# Editing a minibinder against a Saprospira grandis DUF7793 protein

The target, a DUF7793 domain-containing protein from Saprospira grandis (possibly a single domain of it): MDCGHLSFIANSNIILLRIEANYYMEQADSLSVRKNLRILAAQKESPVYLLVDMRQIKGASAAGRKVFADKEEPLAEVCALWVKSPLSKLLGNFLLGINKPVFPAAVFKQKEKAIAWIQEQIKE

The starting 90-residue minibinder: SDEEFEKLLKKLAKKYPKEAKLFKKIKKALLKAGVDEDDINLEELVDVYEDAIKAGKDMLKEFVKELGKYGNGMSKKDLKELLDEIDKLN

This is the structural model for those sequences.
Amino acid sequence: MDCGHLSFIANSNIILLRIEANYYMEQADSLSVRKNLRILAAQKESPVYLLVDMRQIKGASAAGRKVFADKEEPLAEVCALWVKSPLSKLLGNFLLGINKPVFPAAVFKQKEKAIAWIQEQIKE
Amino acid sequence: SDEEFEKLLKKLAKKYPKEAKLFKKIKKALLKAGVDEDDINLEELVDVYEDAIKAGKDMLKEFVKELGKYGNGMSKKDLKELLDEIDKLN
């Protein structure tokens, strides 16, 4: 995928999506991510537990953002969004309020807090 | 960067001068509130604007009010100017 790279976080079923620096996400990119997430999680017979490193993202089209909130084919069972700055966290939280996914989603500045939050959601 | 912000702003101003004016004022107000210039990304602001305006002017005003609390906080004058610019949008 040109938009980023998928890998498992060591000793977990959490998938890290690292979005390429200055990449602008289109709808096709978001659809490709959804497809590849399902393939990768199936290798461990796991639901999709997603951490998105978007600290260097350029942006996303409206159609790309709508894939995140798709009710018929949800992107994940739980998703944490990892952002660069407190301003980006404020912006991300506002977008989540408008484009509400059917799964738990939250925005973090720190990787370790995002991972801990995902693990907490999995245990519930 | 400031250069990337101004480049995108020029493109917006050709067809959408009121929106470009709004984003320019938002950047100025955030800088005065002590926000790091490198944290101000016009494309992130545009993304939020696109979704907020679809929900209506009231949602866009809510967004600007939340921005006004960020950093050291926007002055009442700066916030009022931003809200007035939103009222001028079609």

The target's site has a hydrophobic helical face (Pro86, Leu87, Leu90, Leu91, Phe94, Leu95 and Ile98), bordered by polar residues including Lys58, Arg65, Ser88 and Asn99. The binder meets it mainly with helices 3 and 4 and nearby loops.

All structures and outcomes here are computed, not measured. Each trial edits the baseline, the best binder so far, and is compared with it.

## Trial 1: Ile40→Lys/Asp47→Lys

The binder's loop residue Ile40 grazes the target's Leu87. Asp47, on helix 3, forms a salt bridge with the target's Arg65 and a hydrogen bond to its Ala60 backbone. With both lysines, the binder is predicted to bind far less avidly, and the baseline stays. No reliable pose emerges. Lys47 may be repelled by Arg65, though Lys40 could also contribute.

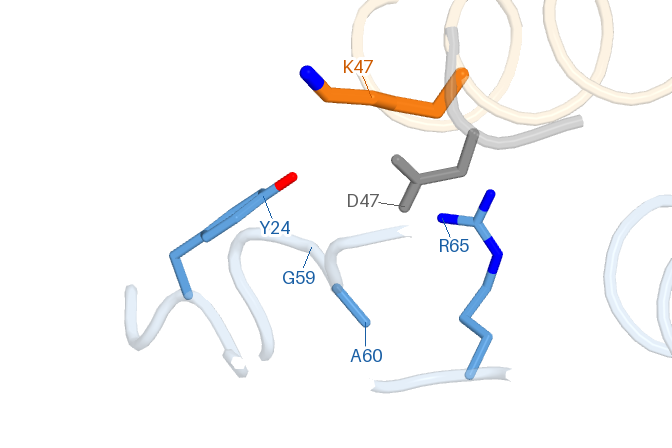
Asp47→Lys near the target's Ala60 and Arg65, with the old side chain gray, the new one orange and target residues blue. Dashes in these pictures mark polar contacts in a single prediction; the text counts only contacts that most of the models share.

## Trial 2: Glu44→Ile/Tyr70→Lys

The binder's Glu44, on helix 3, hydrogen-bonds to the target's Ser88 and lies against Leu91. Its loop residue Tyr70 covers the target's Pro86, Leu87 and Leu90 and hydrogen-bonds to the Leu87 backbone. The predicted effect is strongly unfavorable, so both edits are dropped. The complex cannot be placed with confidence. Losing Glu44's hydrogen bond or putting a charge on the hydrophobic patch could each explain this.

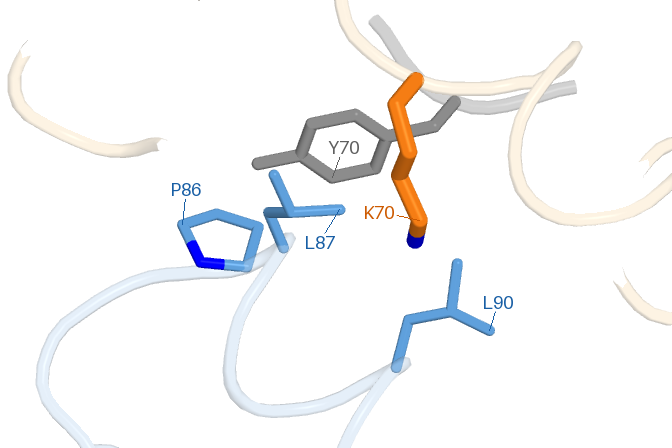
Tyr70→Lys beside the target's Pro86, Leu87 and Leu90.

## Trial 3: Glu66→Arg

Glu66, on the binder's helix 4, only brushes the target's Leu90. The edit probably makes a better binder, by the model, and enters the baseline. Arg66 rests on the target's Phe94, as the binder's Glu62 now does too. Arginine's long chain and flat, positive tip plausibly suit an aromatic ring.

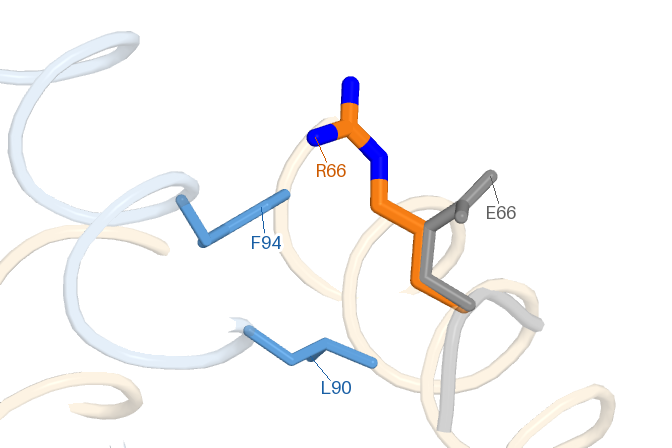
Glu66→Arg with the target's Leu90 and Phe94.

## Trial 4: Asp47→Ala/Asp51→Glu

Both binder aspartates, on helix 3, form salt bridges with the target's Arg65. Asp51 also touches the target's Leu95 and Ile98 and hydrogen-bonds to Asn99. Carrying these edits, the binder is expected to bind better, and becomes the baseline.

Ala47 keeps only packing against Arg65, while Glu51 keeps its salt bridge and packing but loses the Asn99 bond. The binder's Glu43 gains the target's Tyr24, and Glu62 eases off Phe94. Removing an acid from a crowded acidic cluster may help, but this trial cannot separate the edits.

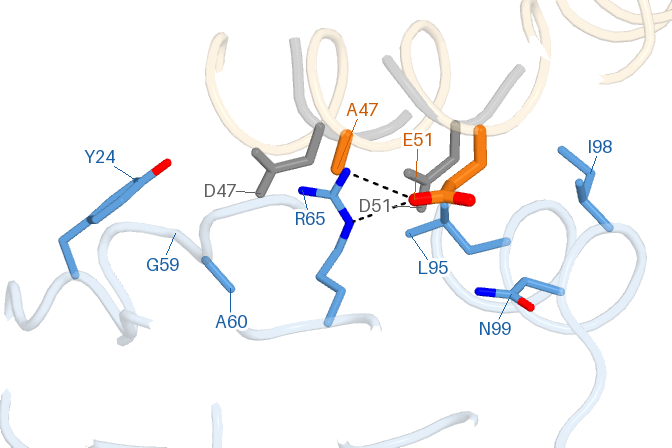
Asp47→Ala/Asp51→Glu around the target's Arg65, Leu95, Ile98 and Asn99.

## Trial 5: Met59→Gln/Leu67→Tyr

On the binder's helix 4, Met59 lies against the target's Phe94 and Ile98, while Leu67 skims Leu87 and Leu91. Predicted binding is much weaker, and the baseline stands. Tyr67 presses on the target's Leu87, Leu90 and Leu91, but Gln59 hardly reaches its partners and Arg66 leaves Phe94. Polar glutamine may cover the hydrophobic face poorly, or tyrosine may crowd it.

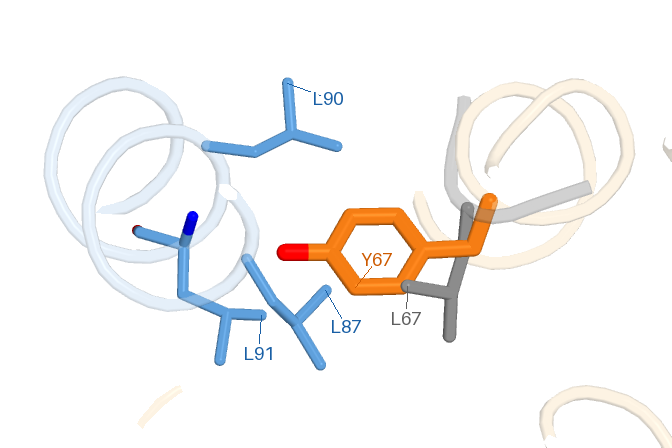
Leu67→Tyr against the target's Leu87, Leu90 and Leu91.

## Trial 6: Leu45→Phe

Leu45, on the binder's helix 3, touches the target's Leu91. The edit has no clear predicted effect and is set aside. Phe45 makes the same contact, suggesting that either hydrophobic side chain serves.

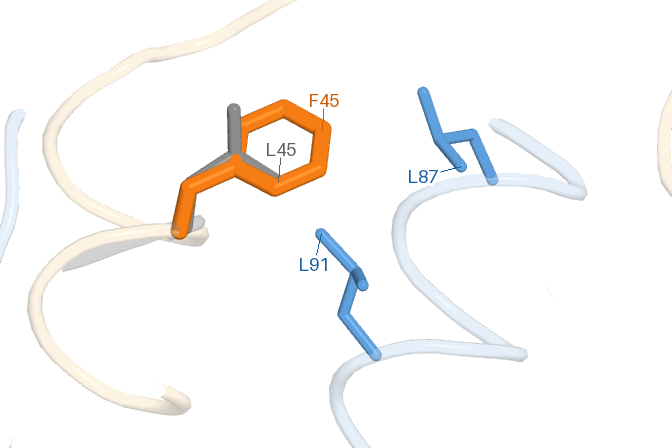
Leu45→Phe near the target's Leu87 and Leu91.

## Trial 7: Ala29→Leu

Ala29, on the binder's helix 2, has no lasting contact with the target. The model marks this as probably neutral, and the baseline stays. Leu29 is also out of reach, which likely explains the result.

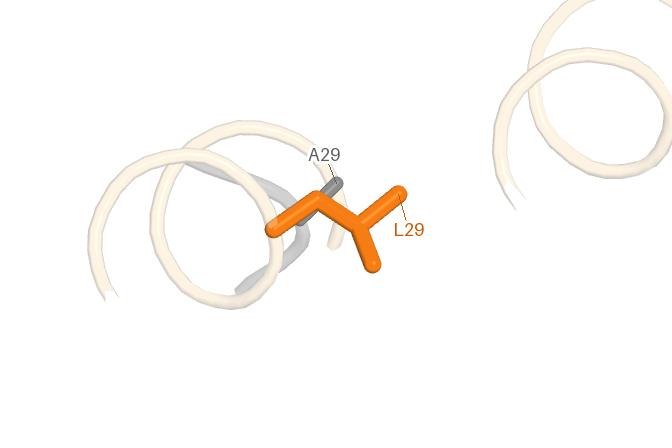
Ala29→Leu, with no target residue near enough to draw.

## Trial 8: Glu51→Asp

The binder's Glu51 pairs with the target's Arg65 and touches Leu95 and Ile98. With aspartate restored, the binder is expected to bind like the baseline, which keeps Glu51. Asp51 holds those contacts and regains the Asn99 hydrogen bond, while the binder's Ala47 backbone bonds to Arg65. Either acid seems adequate, which points to Ala47 as the useful edit in trial 4.

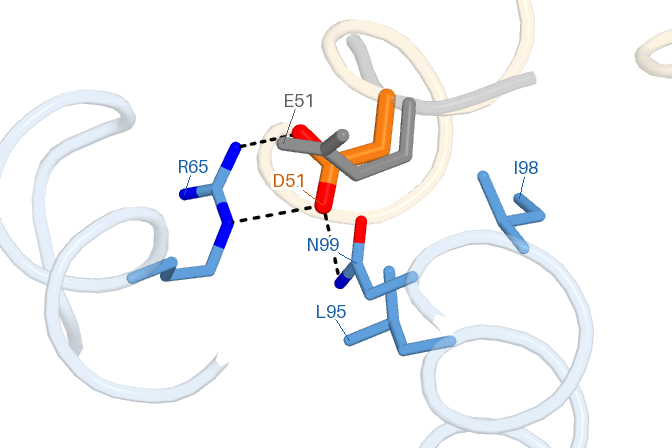
Glu51→Asp among the target's Arg65, Leu95, Ile98 and Asn99.

## Trial 9: Leu67→Tyr/Tyr70→Ile

The binder's Leu67 lightly touches the target's Leu87 and Leu91, and Tyr70 covers Pro86, Leu87 and Leu90. The variant is predicted to bind far less avidly and is discarded. Ile70 keeps the packing but lacks the hydrogen bond to the Leu87 backbone. Tyr67 only grazes Leu90, and the binder's Glu43 stops packing on the target's Lys58. The missing bond or the bulk at 67 may be responsible.

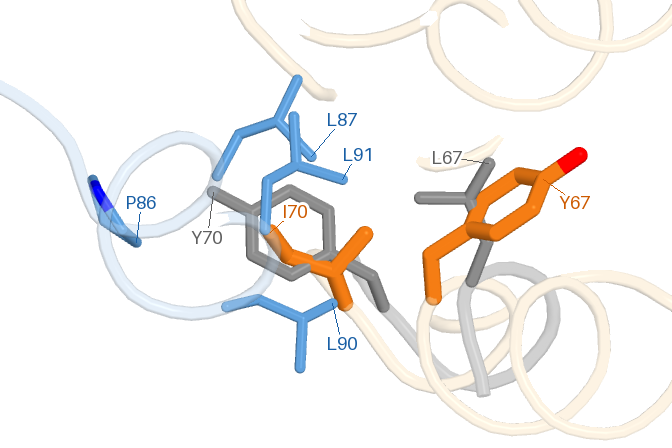
Leu67→Tyr/Tyr70→Ile beside the target's Pro86, Leu87, Leu90 and Leu91.

## Trial 10: Val48→Trp/Leu67→Ser

Val48, on the binder's helix 3, nestles among the target's Leu91, Phe94 and Leu95, while Leu67 makes only light contact. The computed effect is strongly unfavorable, and neither edit is kept. No dependable pose is found. Tryptophan may be too large for valine's niche, and serine may weaken the binder's own packing.

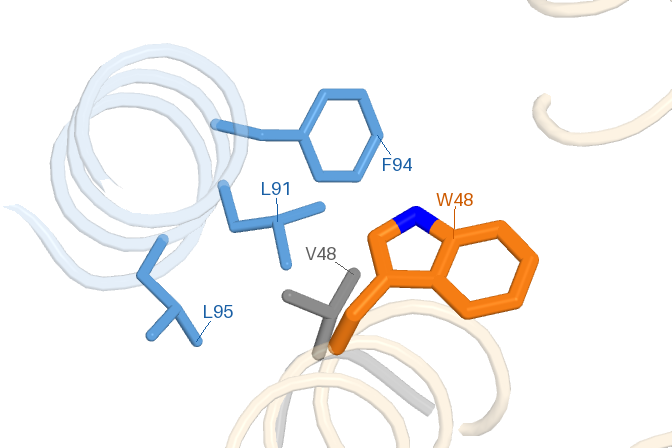
Val48→Trp, laid onto the earlier design's pose, with the target's Leu91, Phe94 and Leu95.

## Trial 11: Glu62→Arg

Glu62, on the binder's helix 4, just reaches the target's Phe94. The change is predicted to be about neutral and is not adopted. Arg62 makes equally faint contact, while the binder's Arg66 shifts from Phe94 to Leu90. Charge at this peripheral position seems to matter little.

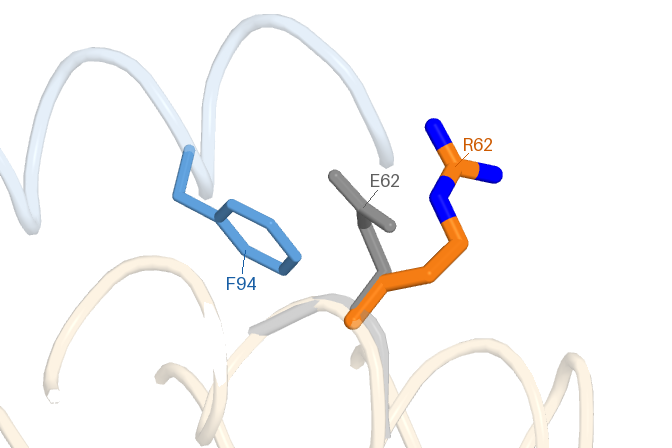
Glu62→Arg near the target's Phe94.

## Trial 12: Leu30→Glu/Glu50→Lys

The binder's Leu30, on helix 2, brushes the target's Leu87, and Glu50, on helix 3, forms a salt bridge with the target's Arg65. Carrying both edits, the binder is expected to bind far worse, so the baseline holds. Neither new residue keeps a stable target contact, and Ala47 stops packing on Arg65. Lys50 may repel Arg65, or Glu30 may disturb the binder's fold.

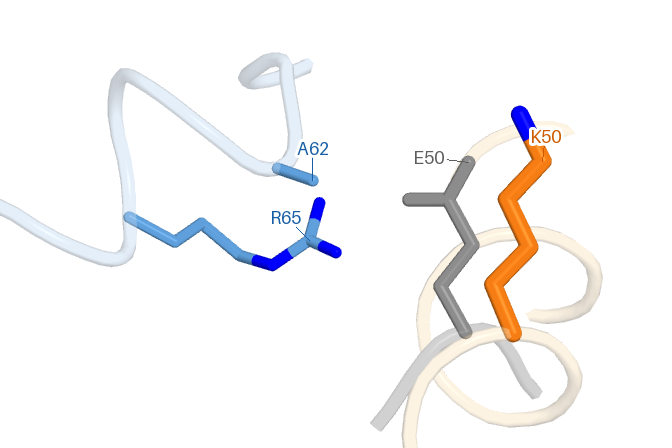
Glu50→Lys near the target's Ala62 and Arg65.

## Trial 13: Lys27→Phe/Leu45→Phe

Lys27, on the binder's helix 2, makes no lasting target contact, and Leu45 touches the target's Leu91. With both phenylalanines, the binder is predicted to bind more avidly and becomes the baseline.

Phe45 still touches Leu91 and Phe27 stays clear of the target, yet other contacts shift. The binder's Ile40 and Ala52 settle on the target's Leu87 and Phe94, and Asn41 hydrogen-bonds to the target's Ile57 backbone. The binder's Asp39 leaves Ser85, Ala47 eases off Arg65, and Glu50 loses its salt bridge. Since Phe45 alone was neutral, Phe27 or the pairing seems responsible, perhaps by repacking the binder.

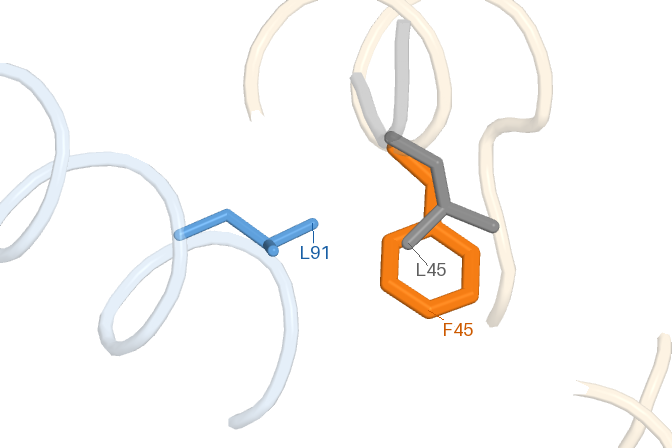
Leu45→Phe against the target's Leu91.

## Trial 14: Glu43→Asp/Phe45→Tyr

On the binder's helix 3, Glu43 lies against the target's Tyr24 and Lys58, and Phe45 against Leu91. The predicted effect is unfavorable, and the baseline stays. Asp43 trades its packing for a salt bridge with Lys58, as the binder's Glu4 also pairs with that lysine, and Tyr45 still touches Leu91. The new bridges may not repay the lost packing, or the hydroxyl may sit poorly in hydrophobic surroundings.

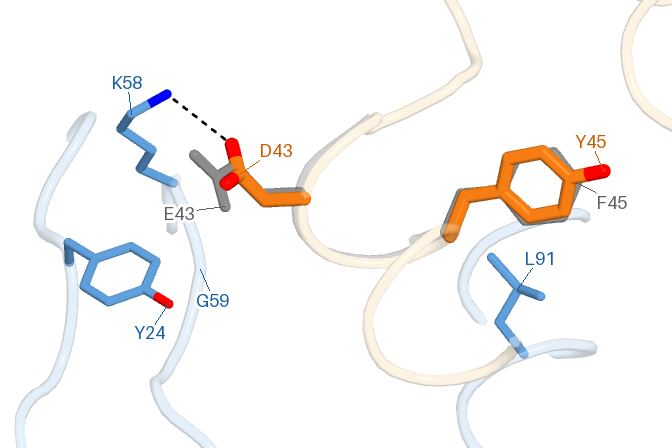
Glu43→Asp/Phe45→Tyr with the target's Tyr24, Lys58 and Leu91.

## Trial 15: Ala47→Val

The binder's Ala47 now only grazes the target's Arg65. The model suggests a worse binder, so alanine stays. Val47 packs against Arg65 and the binder's Arg66 gains Leu90, but Asn41 and Glu43 lose their contacts with the target's Lys58. The branched side chain may nudge the binder away from that loop.

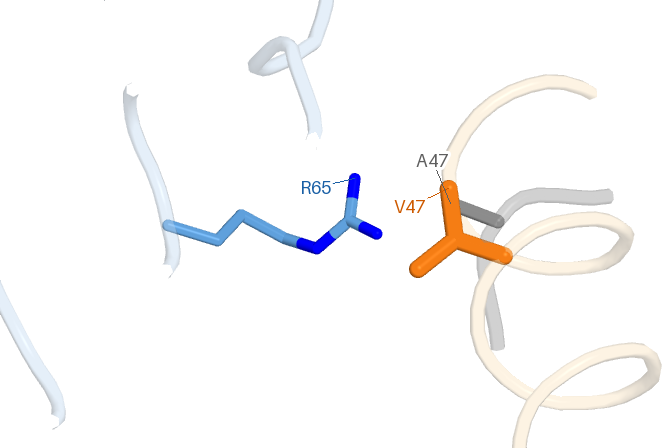
Ala47→Val beside the target's Arg65.

## Trial 16: Leu67→Tyr/Tyr70→Phe

The binder's Leu67 skims the target's Leu87 and Leu90, while Tyr70 covers Pro86, Leu87 and Leu90. This variant is expected to bind far worse and is dropped. Phe70 keeps the packing but loses the backbone hydrogen bond. Tyr67 meets the target's Leu87, Leu90 and Leu91 and bonds to the Leu91 backbone, while the binder's Phe63 loses Leu91. Tyr67 appears in three large predicted losses, making it suspect, though it is never tested alone.

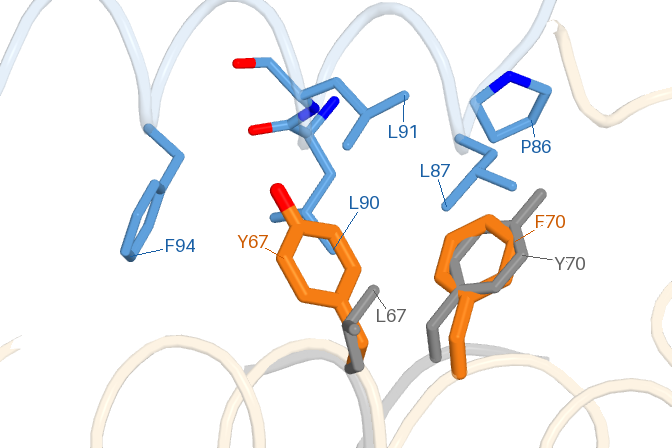
Leu67→Tyr/Tyr70→Phe with the target's Pro86, Leu87, Leu90 and Leu91.

## Trial 17: Ala47→Met/Val48→Tyr

The binder's Ala47 sits lightly by the target's Arg65, and Val48 touches Leu91, Phe94 and Leu95. Predicted binding is much weaker, and the baseline stands. Met47 reaches the target's Ala60 and Arg65, and Tyr48 trades Phe94 for Gly92. The binder's Glu44 loses its packing on Ser88 and Leu91, Asn41 loses its bond to Lys58, and the binder's Lys54 approaches the like-charged Arg65. The added bulk probably pushes helix 3 out of place.

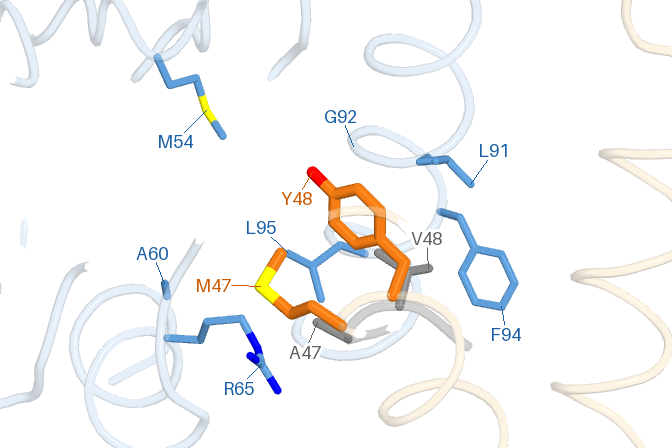
Ala47→Met/Val48→Tyr among the target's Ala60, Arg65, Leu91, Gly92, Phe94 and Leu95.

## The final design

The best design comes from trial 13 and carries Lys27→Phe/Leu45→Phe/Asp47→Ala/Asp51→Glu/Glu66→Arg. It is predicted to bind far better than the start, with a confidently modelled interface.

Its sequence: SDEEFEKLLKKLAKKYPKEAKLFKKIFKALLKAGVDEDDINLEEFVAVYEEAIKAGKDMLKEFVKRLGKYGNGMSKKDLKELLDEIDKLN

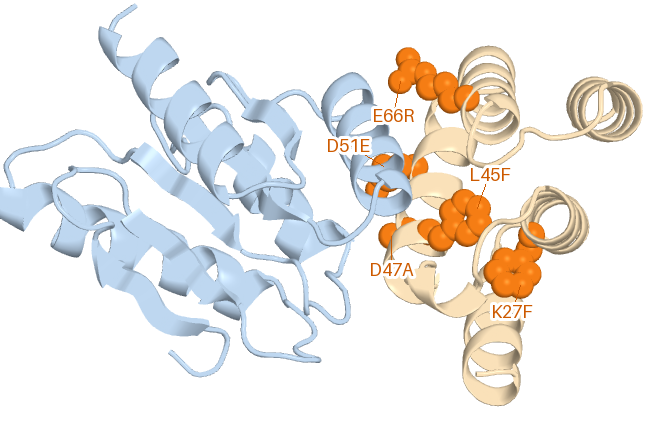
The final complex, with the target pale blue, the binder pale orange and side chains that differ from the start as orange spheres.

## What this target wants

The predictions favor close hydrophobic cover of the target's Leu91, Phe94, Leu95 and Ile98, supplied by the binder's compact Val48, Met59, Phe63 and leucine or phenylalanine at 45. They favor Arg66 beside Phe94, and designs that keep Tyr70 over Pro86, Leu87 and Leu90 with its backbone hydrogen bond. Away from the interface, Phe27 appears helpful alongside Phe45.

Along the polar border, they favor a small alanine at binder position 47 and either acid at 51, facing the target's Arg65. The best design also keeps Glu44 bonded to the target's Ser88, and Asn41 and Glu43 against the Lys58 loop.

The predictions disfavor valine at 47 and, on the evidence of paired edits only, lysines near the target's Arg65, large rings at 48, glutamine at 59, and replacing Leu67 or Tyr70. Extra contacts at one position offer no predicted gain when they come at the cost of the fit elsewhere.